A methionine sits on a helix of this target, a response regulator from Bacteriovoracaceae, in a hydrophobic patch bordered by acidic residues. A 66-residue minibinder is modelled with two helices lying across that patch. All structures and binding outcomes here come from computation, and none has been measured.

Target sequence: MDKKPILLIVDDNADLLEMYQEILQVDGVTTLAASSGAEALSICENNPNIQVIISDNNMGEMSGLQLLEKIKASYKPMPTFYLLTGAFDISEEKLKSMGGRALILKPFDLEAVLEIIKLDFKL

Starting binder: PTERDYNTIYQAQKRELRRLFREHARAVGAGDERRAAEVKREIFELAIIITIILERRQPVARAAAQ

Computed backbone of the complex, before any changes:
């Protein structure tokens, strides 16, 4: 299904992931979910039309930054990458130097985030 | 509050969120655009609360260590 943008959300907290996916679908955004960086990479491999990735940074085996590095190395053009952070974990300048689009500070206003993403997707 | 306490609060808020999803679906199905927008706003506000609860339920050692 190539007409609607696909958003991938990555978070190893299963309850948060479920909630985010349900809410994003109410707003008409097609959403795939991954509970790890490794799962996120597999999903990207199988879904080349993913346009936006929103990933938590603090994940077990593969951090969100490590995921960003692998996505940047594997995809041209790279999906737009947003990093969820708890605070002061990384500067926005550092994230952008790695190819990321922006930091989203947790807890975050999901409606405001969706508004920004819709501008990027021209929804 | 303990992790069990946070989980009890979370389950109550999750039940409320599910109620709001049903109300949103009813409003959309009825073509009531103003009510649908109001309920969607309530969903997003509750999502902020649930996010806080779930972040606090996580062990501090996990968040700090990794």
């Amino acid at each position: 299904m190539d007409k609607k943008p696909i958003l991938l959300i990555v978070d190893d907290n299963a309850d948060l992931l479920e909630m985010y996916q349900e809410i994003l679908q109410v707003d008409g955004v097609t959403t795939l979910a991954a509970s790890s960086g490794a799962e996120a990479l597999s999903i990207c491999e199988n879904n080349p039309n993913i346009q936006v990735i929103i990933s938590d940074n603090n994940m077990g085996e593969m951090s969100g930054l490590q995921l960003l590095e692998k996505i940047k190395a594997s995809y041209k053009p790279m999906p737009t990458f947003y990093l969820l952070t708890g605070a002061f974990d990384i500067s926005e300048e550092k994230l952008k130097s790695m190819g990321g689009r922006a930091l989203i500070l947790k807890p975050f206003d999901l409606e405001a985030v969706l508004e920004i993403i819709k501008l990027d997707f021209k929804l | 509050p303990t992790e069990r306490d946070y989980n009890t609060i979370y389950q109550a808020q999750k039940r409320e969120l599910r109620r709001l999803f049903r109300e949103h679906a009813r409003a959309v199905g009825a073509g009531d655009e103003r009510r649908a927008a109001e309920v969607k706003r309530e969903i997003f506000e509750l999502a902020i609360i649930i996010t806080i609860i779930l972040e606090r339920r996580q062990p501090v050692a996990r968040a700090a260590a990794q």

Each edit is made on the working design, the best so far, and compared with it.

What does A47R do on the binder's second helix? It is predicted to diminish binding. The alanine rests against the target's methionine, M19, while the arginine version finds no reliable pose. A long, charged side chain probably fits poorly in this close hydrophobic spot.

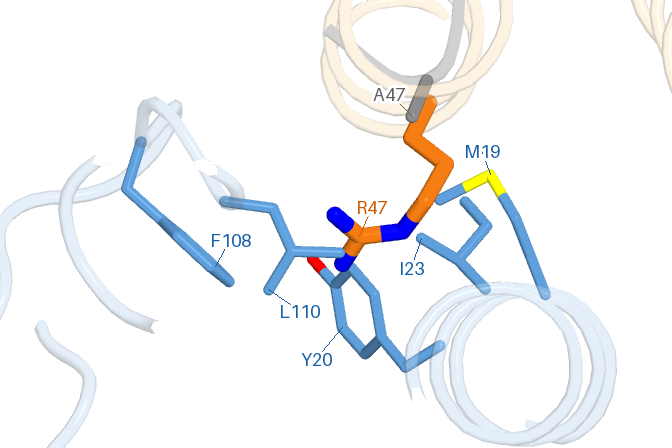
A47R laid onto the earlier pose, with the old side chain in gray, the new one in orange, and target M19, Y20, I23, F108 and L110 in blue. Throughout, dashed lines are the polar contacts of just the one model drawn; the description keeps to bonds found in a majority of the models.

How does E55R fare, further along that helix? It ranks lower. The glutamate lies against target K106 and forms a salt bridge with it, but with arginine the complex cannot be placed confidently. Setting a positive charge beside that lysine is a likely cause.

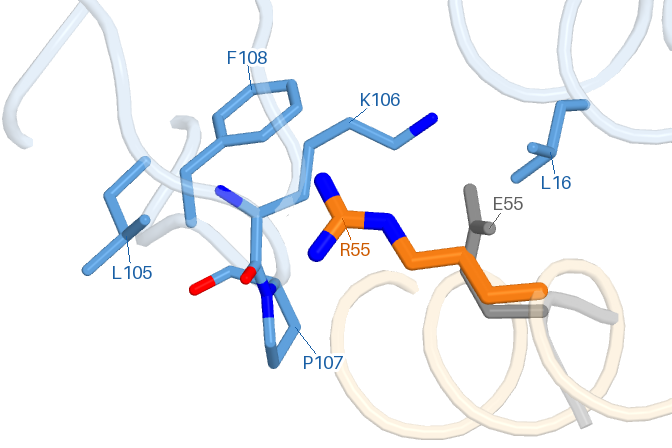
E55R laid onto the earlier pose, near target L16, K106 and P107.

What about P59A, toward the binder's C-terminal end? It brings a large predicted gain and enters the working design. Neither side chain touches the target consistently, but the neighbors change. Binder Q58 gains a hydrogen bond to target D12, and the backbone of binder L54 gains one to N13. Meanwhile, binder T51 leaves P107, and E55 comes close to the similarly charged D11. Proline disrupts helical hydrogen bonding, so alanine may let this stretch settle against the target's loop.

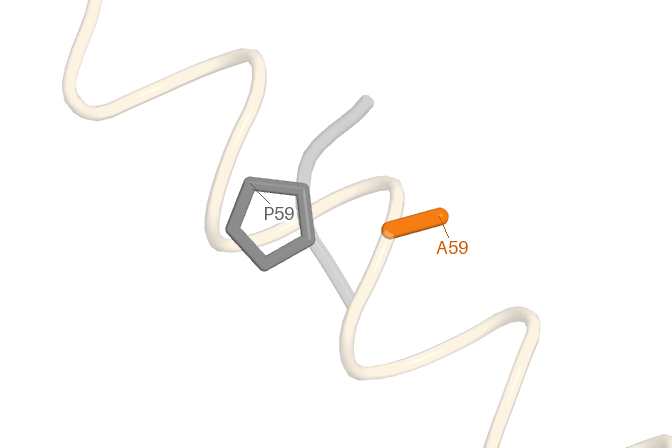
P59A, with no target residue close enough to be drawn.

Next door, what comes of Q58I? Computed binding goes down sharply. Isoleucine touches target N13 but cannot make glutamine's hydrogen bond to D12. Binder L54 and T51 also lose their hydrogen bonds to N13 and Y20, and binder L17 leaves M19. This loop seems to need a polar partner.

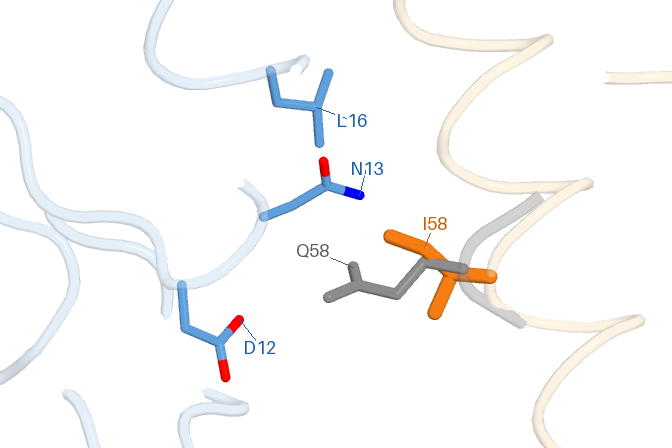
Q58I beside target D12, N13 and L16.

Where does R62N, one turn later, leave the design? It ranks far lower. Arginine forms a salt bridge with target D12 and a hydrogen bond to the backbone of target N58. Asparagine, shorter and neutral, holds neither, and the hydrogen bonds from binder L54 and Q58 go too. The arginine probably anchors this end of the helix.

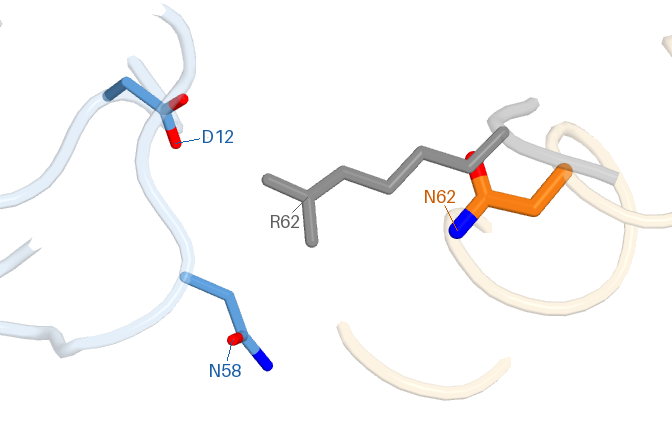
R62N with target D12 and N58.

How does E55W compare? It is computed to be strongly unfavorable. Tryptophan still touches target K106 and removes the like-charge pairing with D11, but the salt bridge is gone, along with binder L54's bond to N13. Bulk apparently cannot replace the attraction to the lysine.

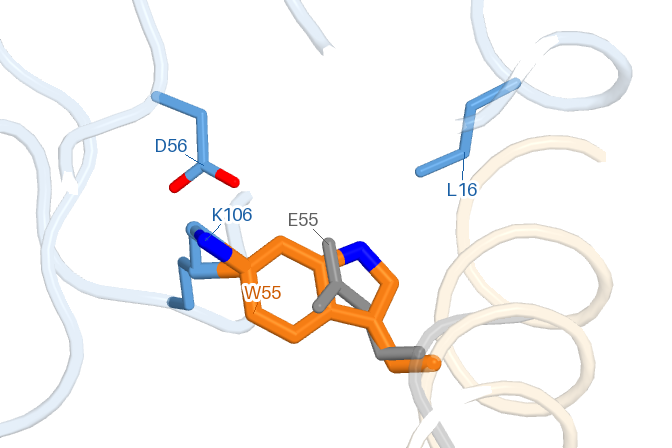
E55W among target L16, D56 and K106.

What happens with the neighboring edit L54Y? The result is a large predicted loss. Leucine nestles against target D15 and L16 while its backbone bonds to N13. With tyrosine, no dependable pose emerges, suggesting that the longer, rigid ring has too little room.

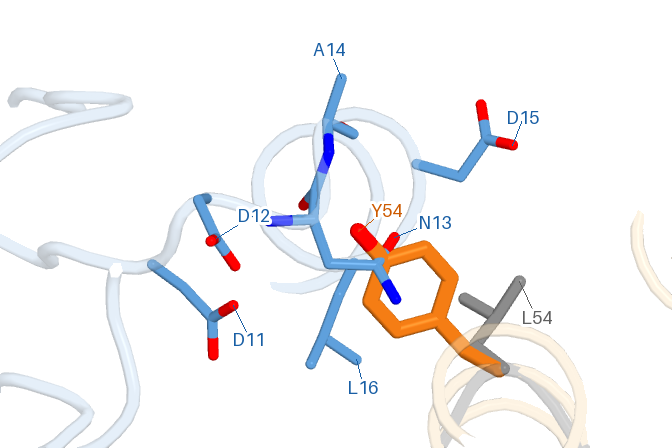
L54Y laid onto the earlier pose, along target D11 through L16.

What does I50L do in the middle of the second helix? Computed binding goes down. Both isomers touch target M19, but binder L17 loses its own contact with that methionine. Moving the side chain's branch may disturb how the two binder helices fit around it.

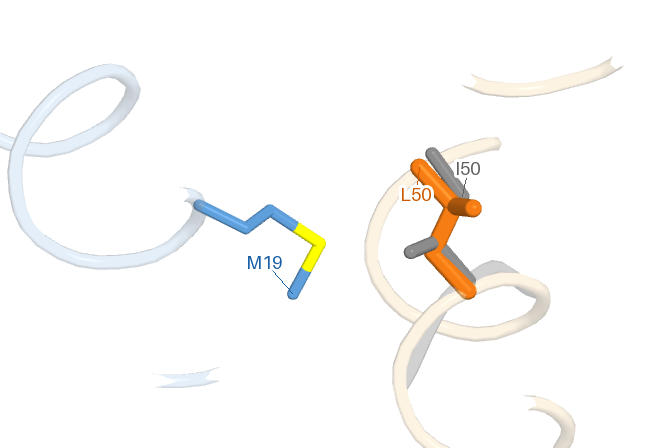
I50L next to target M19.

And the reverse exchange, L17I, on the first helix? It ranks lower. Leucine reaches target M19, whereas isoleucine has no lasting contact. Binder H24, I43 and I48 also lose touch with V26, I23 and D109, respectively. Branching nearer the backbone may shorten the reach and shift the helices.

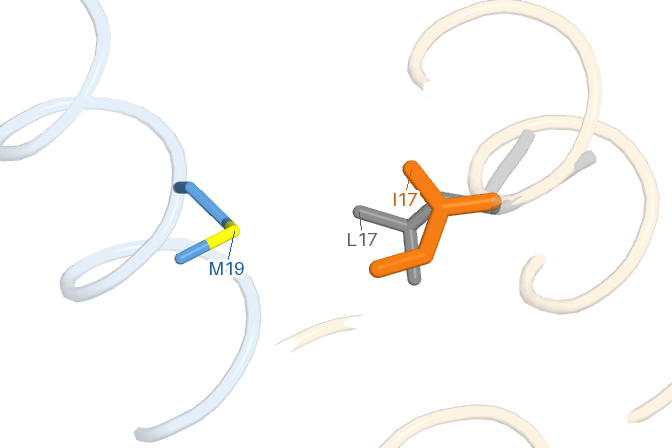
L17I with target M19.

How does E55H turn out? It is predicted to diminish binding. Histidine stays against target K106 without a salt bridge, and the binder's hydrogen bonds to Y20 and N13 disappear. Arginine, tryptophan and histidine all lack glutamate's negative charge, which seems worth keeping despite the nearby target aspartates.

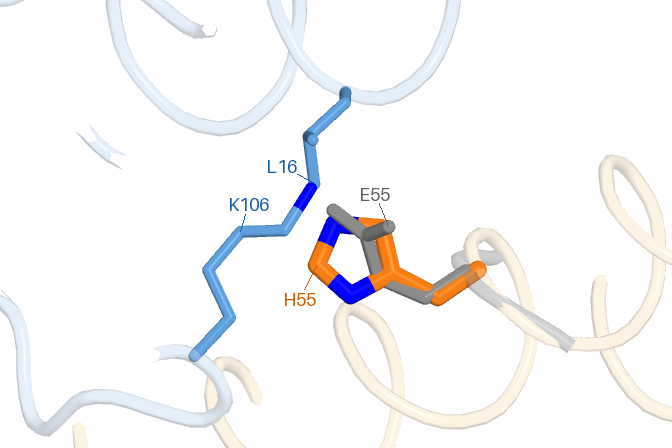
E55H beside target L16 and K106.

What is the effect of removing a methyl group with T51S? It is predicted to boost binding, and joins P59A in the working design. Threonine presses on target L16 and hydrogen-bonds to Y20, while serine only grazes L16, M19 and Y20. The contacts do not explain the gain, though relief of crowding is possible.

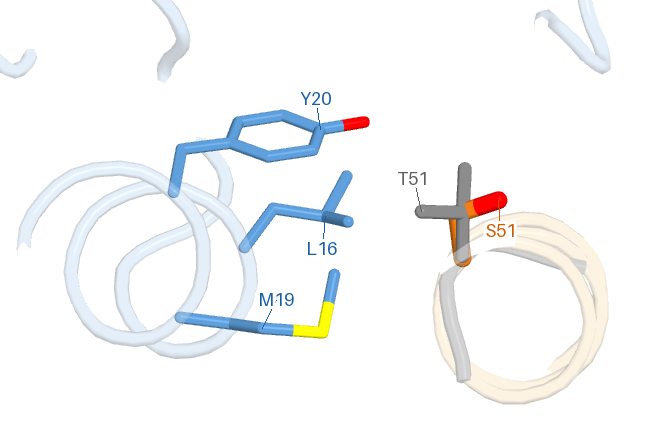
T51S near target L16, M19 and Y20.

What follows from I43P, earlier in the second helix? Computed binding stays about level, so the edit is not kept. Proline gives up isoleucine's contact with target I23. Binder F21 leaves E22 and V26, and binder K40 loses its salt bridge to D27. A new salt bridge from binder R41 to target D109 may offset these losses.

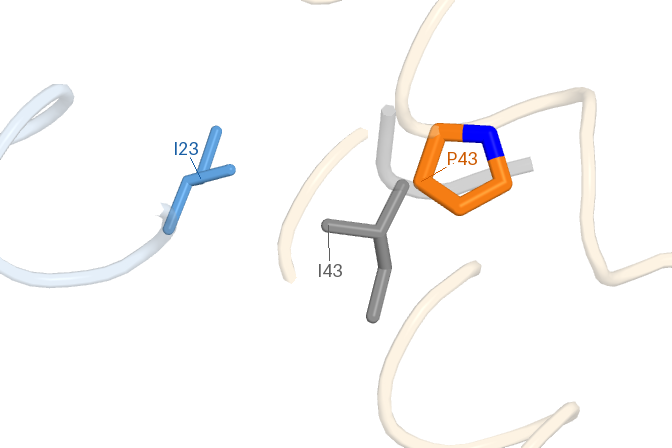
I43P with target I23.

How does R18K rank on the first helix? It comes out about the same, and the working design keeps arginine. Arginine forms salt bridges with target E18 and E22, while lysine retains only the one to E22. The second bridge seems dispensable, perhaps because binder K14 already pairs with E18.

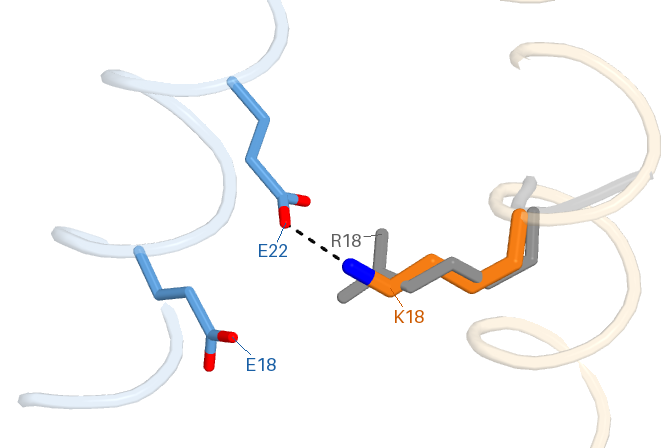
R18K facing target E18 and E22.

What about K40I, in the early part of the second helix? It is computed to be highly unfavorable. Lysine lies along target V26 and D27, forming a salt bridge with the aspartate. Isoleucine instead touches E22 and I23, and the pose shifts. Binder Y10 gains hydrogen bonds to N13 and D15, but binder K14 loses its bridge to E18 and F21 leaves I23. The lysine may help hold the binder in register.

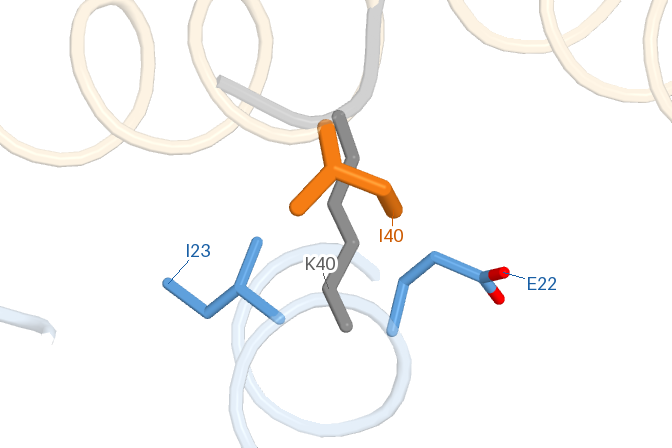
K40I near target E22 and I23, with the old binder laid onto the new pose.

Back at position 47, what does A47P do? It produces a large predicted loss. Proline keeps alanine's contact with target M19 and adds I23, and binder I48 gains P107. However, binder L17 leaves M19, F21 leaves V26, and the K40 bridge to D27 breaks. Proline may distort the helix here, and together with the arginine result this suggests a need for something small and helix-friendly.

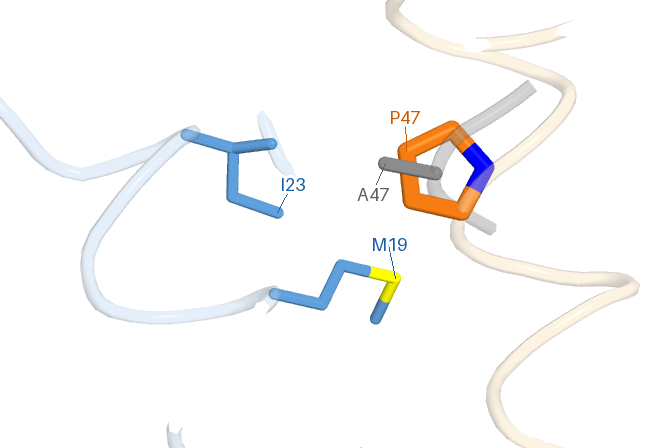
A47P against target M19 and I23.

How does F21L fare on the first helix? Computed binding goes up, and the edit is kept. Phenylalanine covers target E22, I23 and V26, whereas leucine only brushes E22 and V26. Binder L17 now reaches I23 as well as M19, so the smaller side chain may let its neighbor fit better.

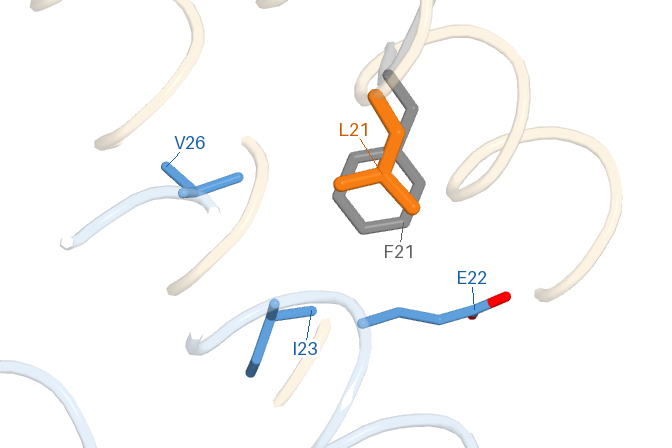
F21L with target E22, I23 and V26.

The best design overall carries P59A, T51S and F21L. It ranks far above the start, and its interface is predicted with confidence.

Final binder: PTERDYNTIYQAQKRELRRLLREHARAVGAGDERRAAEVKREIFELAIIISIILERRQAVARAAAQ

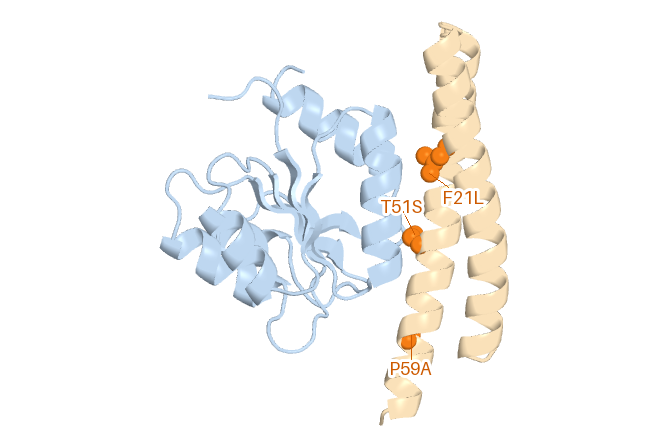
The final complex, with the target in pale blue, the binder in pale orange, and side chains that differ from the start as orange spheres.

For this target, the predictions favor a closely fitted hydrophobic center. Binder L17, A47 and I50 surround target M19, and binder L54 meets L16. Binder F44, never edited, spans I23, L110, E111 and L114 in the model. More contact is not always favored, since the smaller serine at 51 and leucine at 21 both rank higher.

Around that center, the predictions favor complementary polar partners: binder K40 for target D27, E55 for K106, and Q58 and R62 for D12. Either arginine or lysine serves at binder position 18. The computed results argue against removing those partners, putting arginine at 47 or tyrosine at 54, exchanging leucine and isoleucine at 17 or 50, and placing proline at 47 or 59.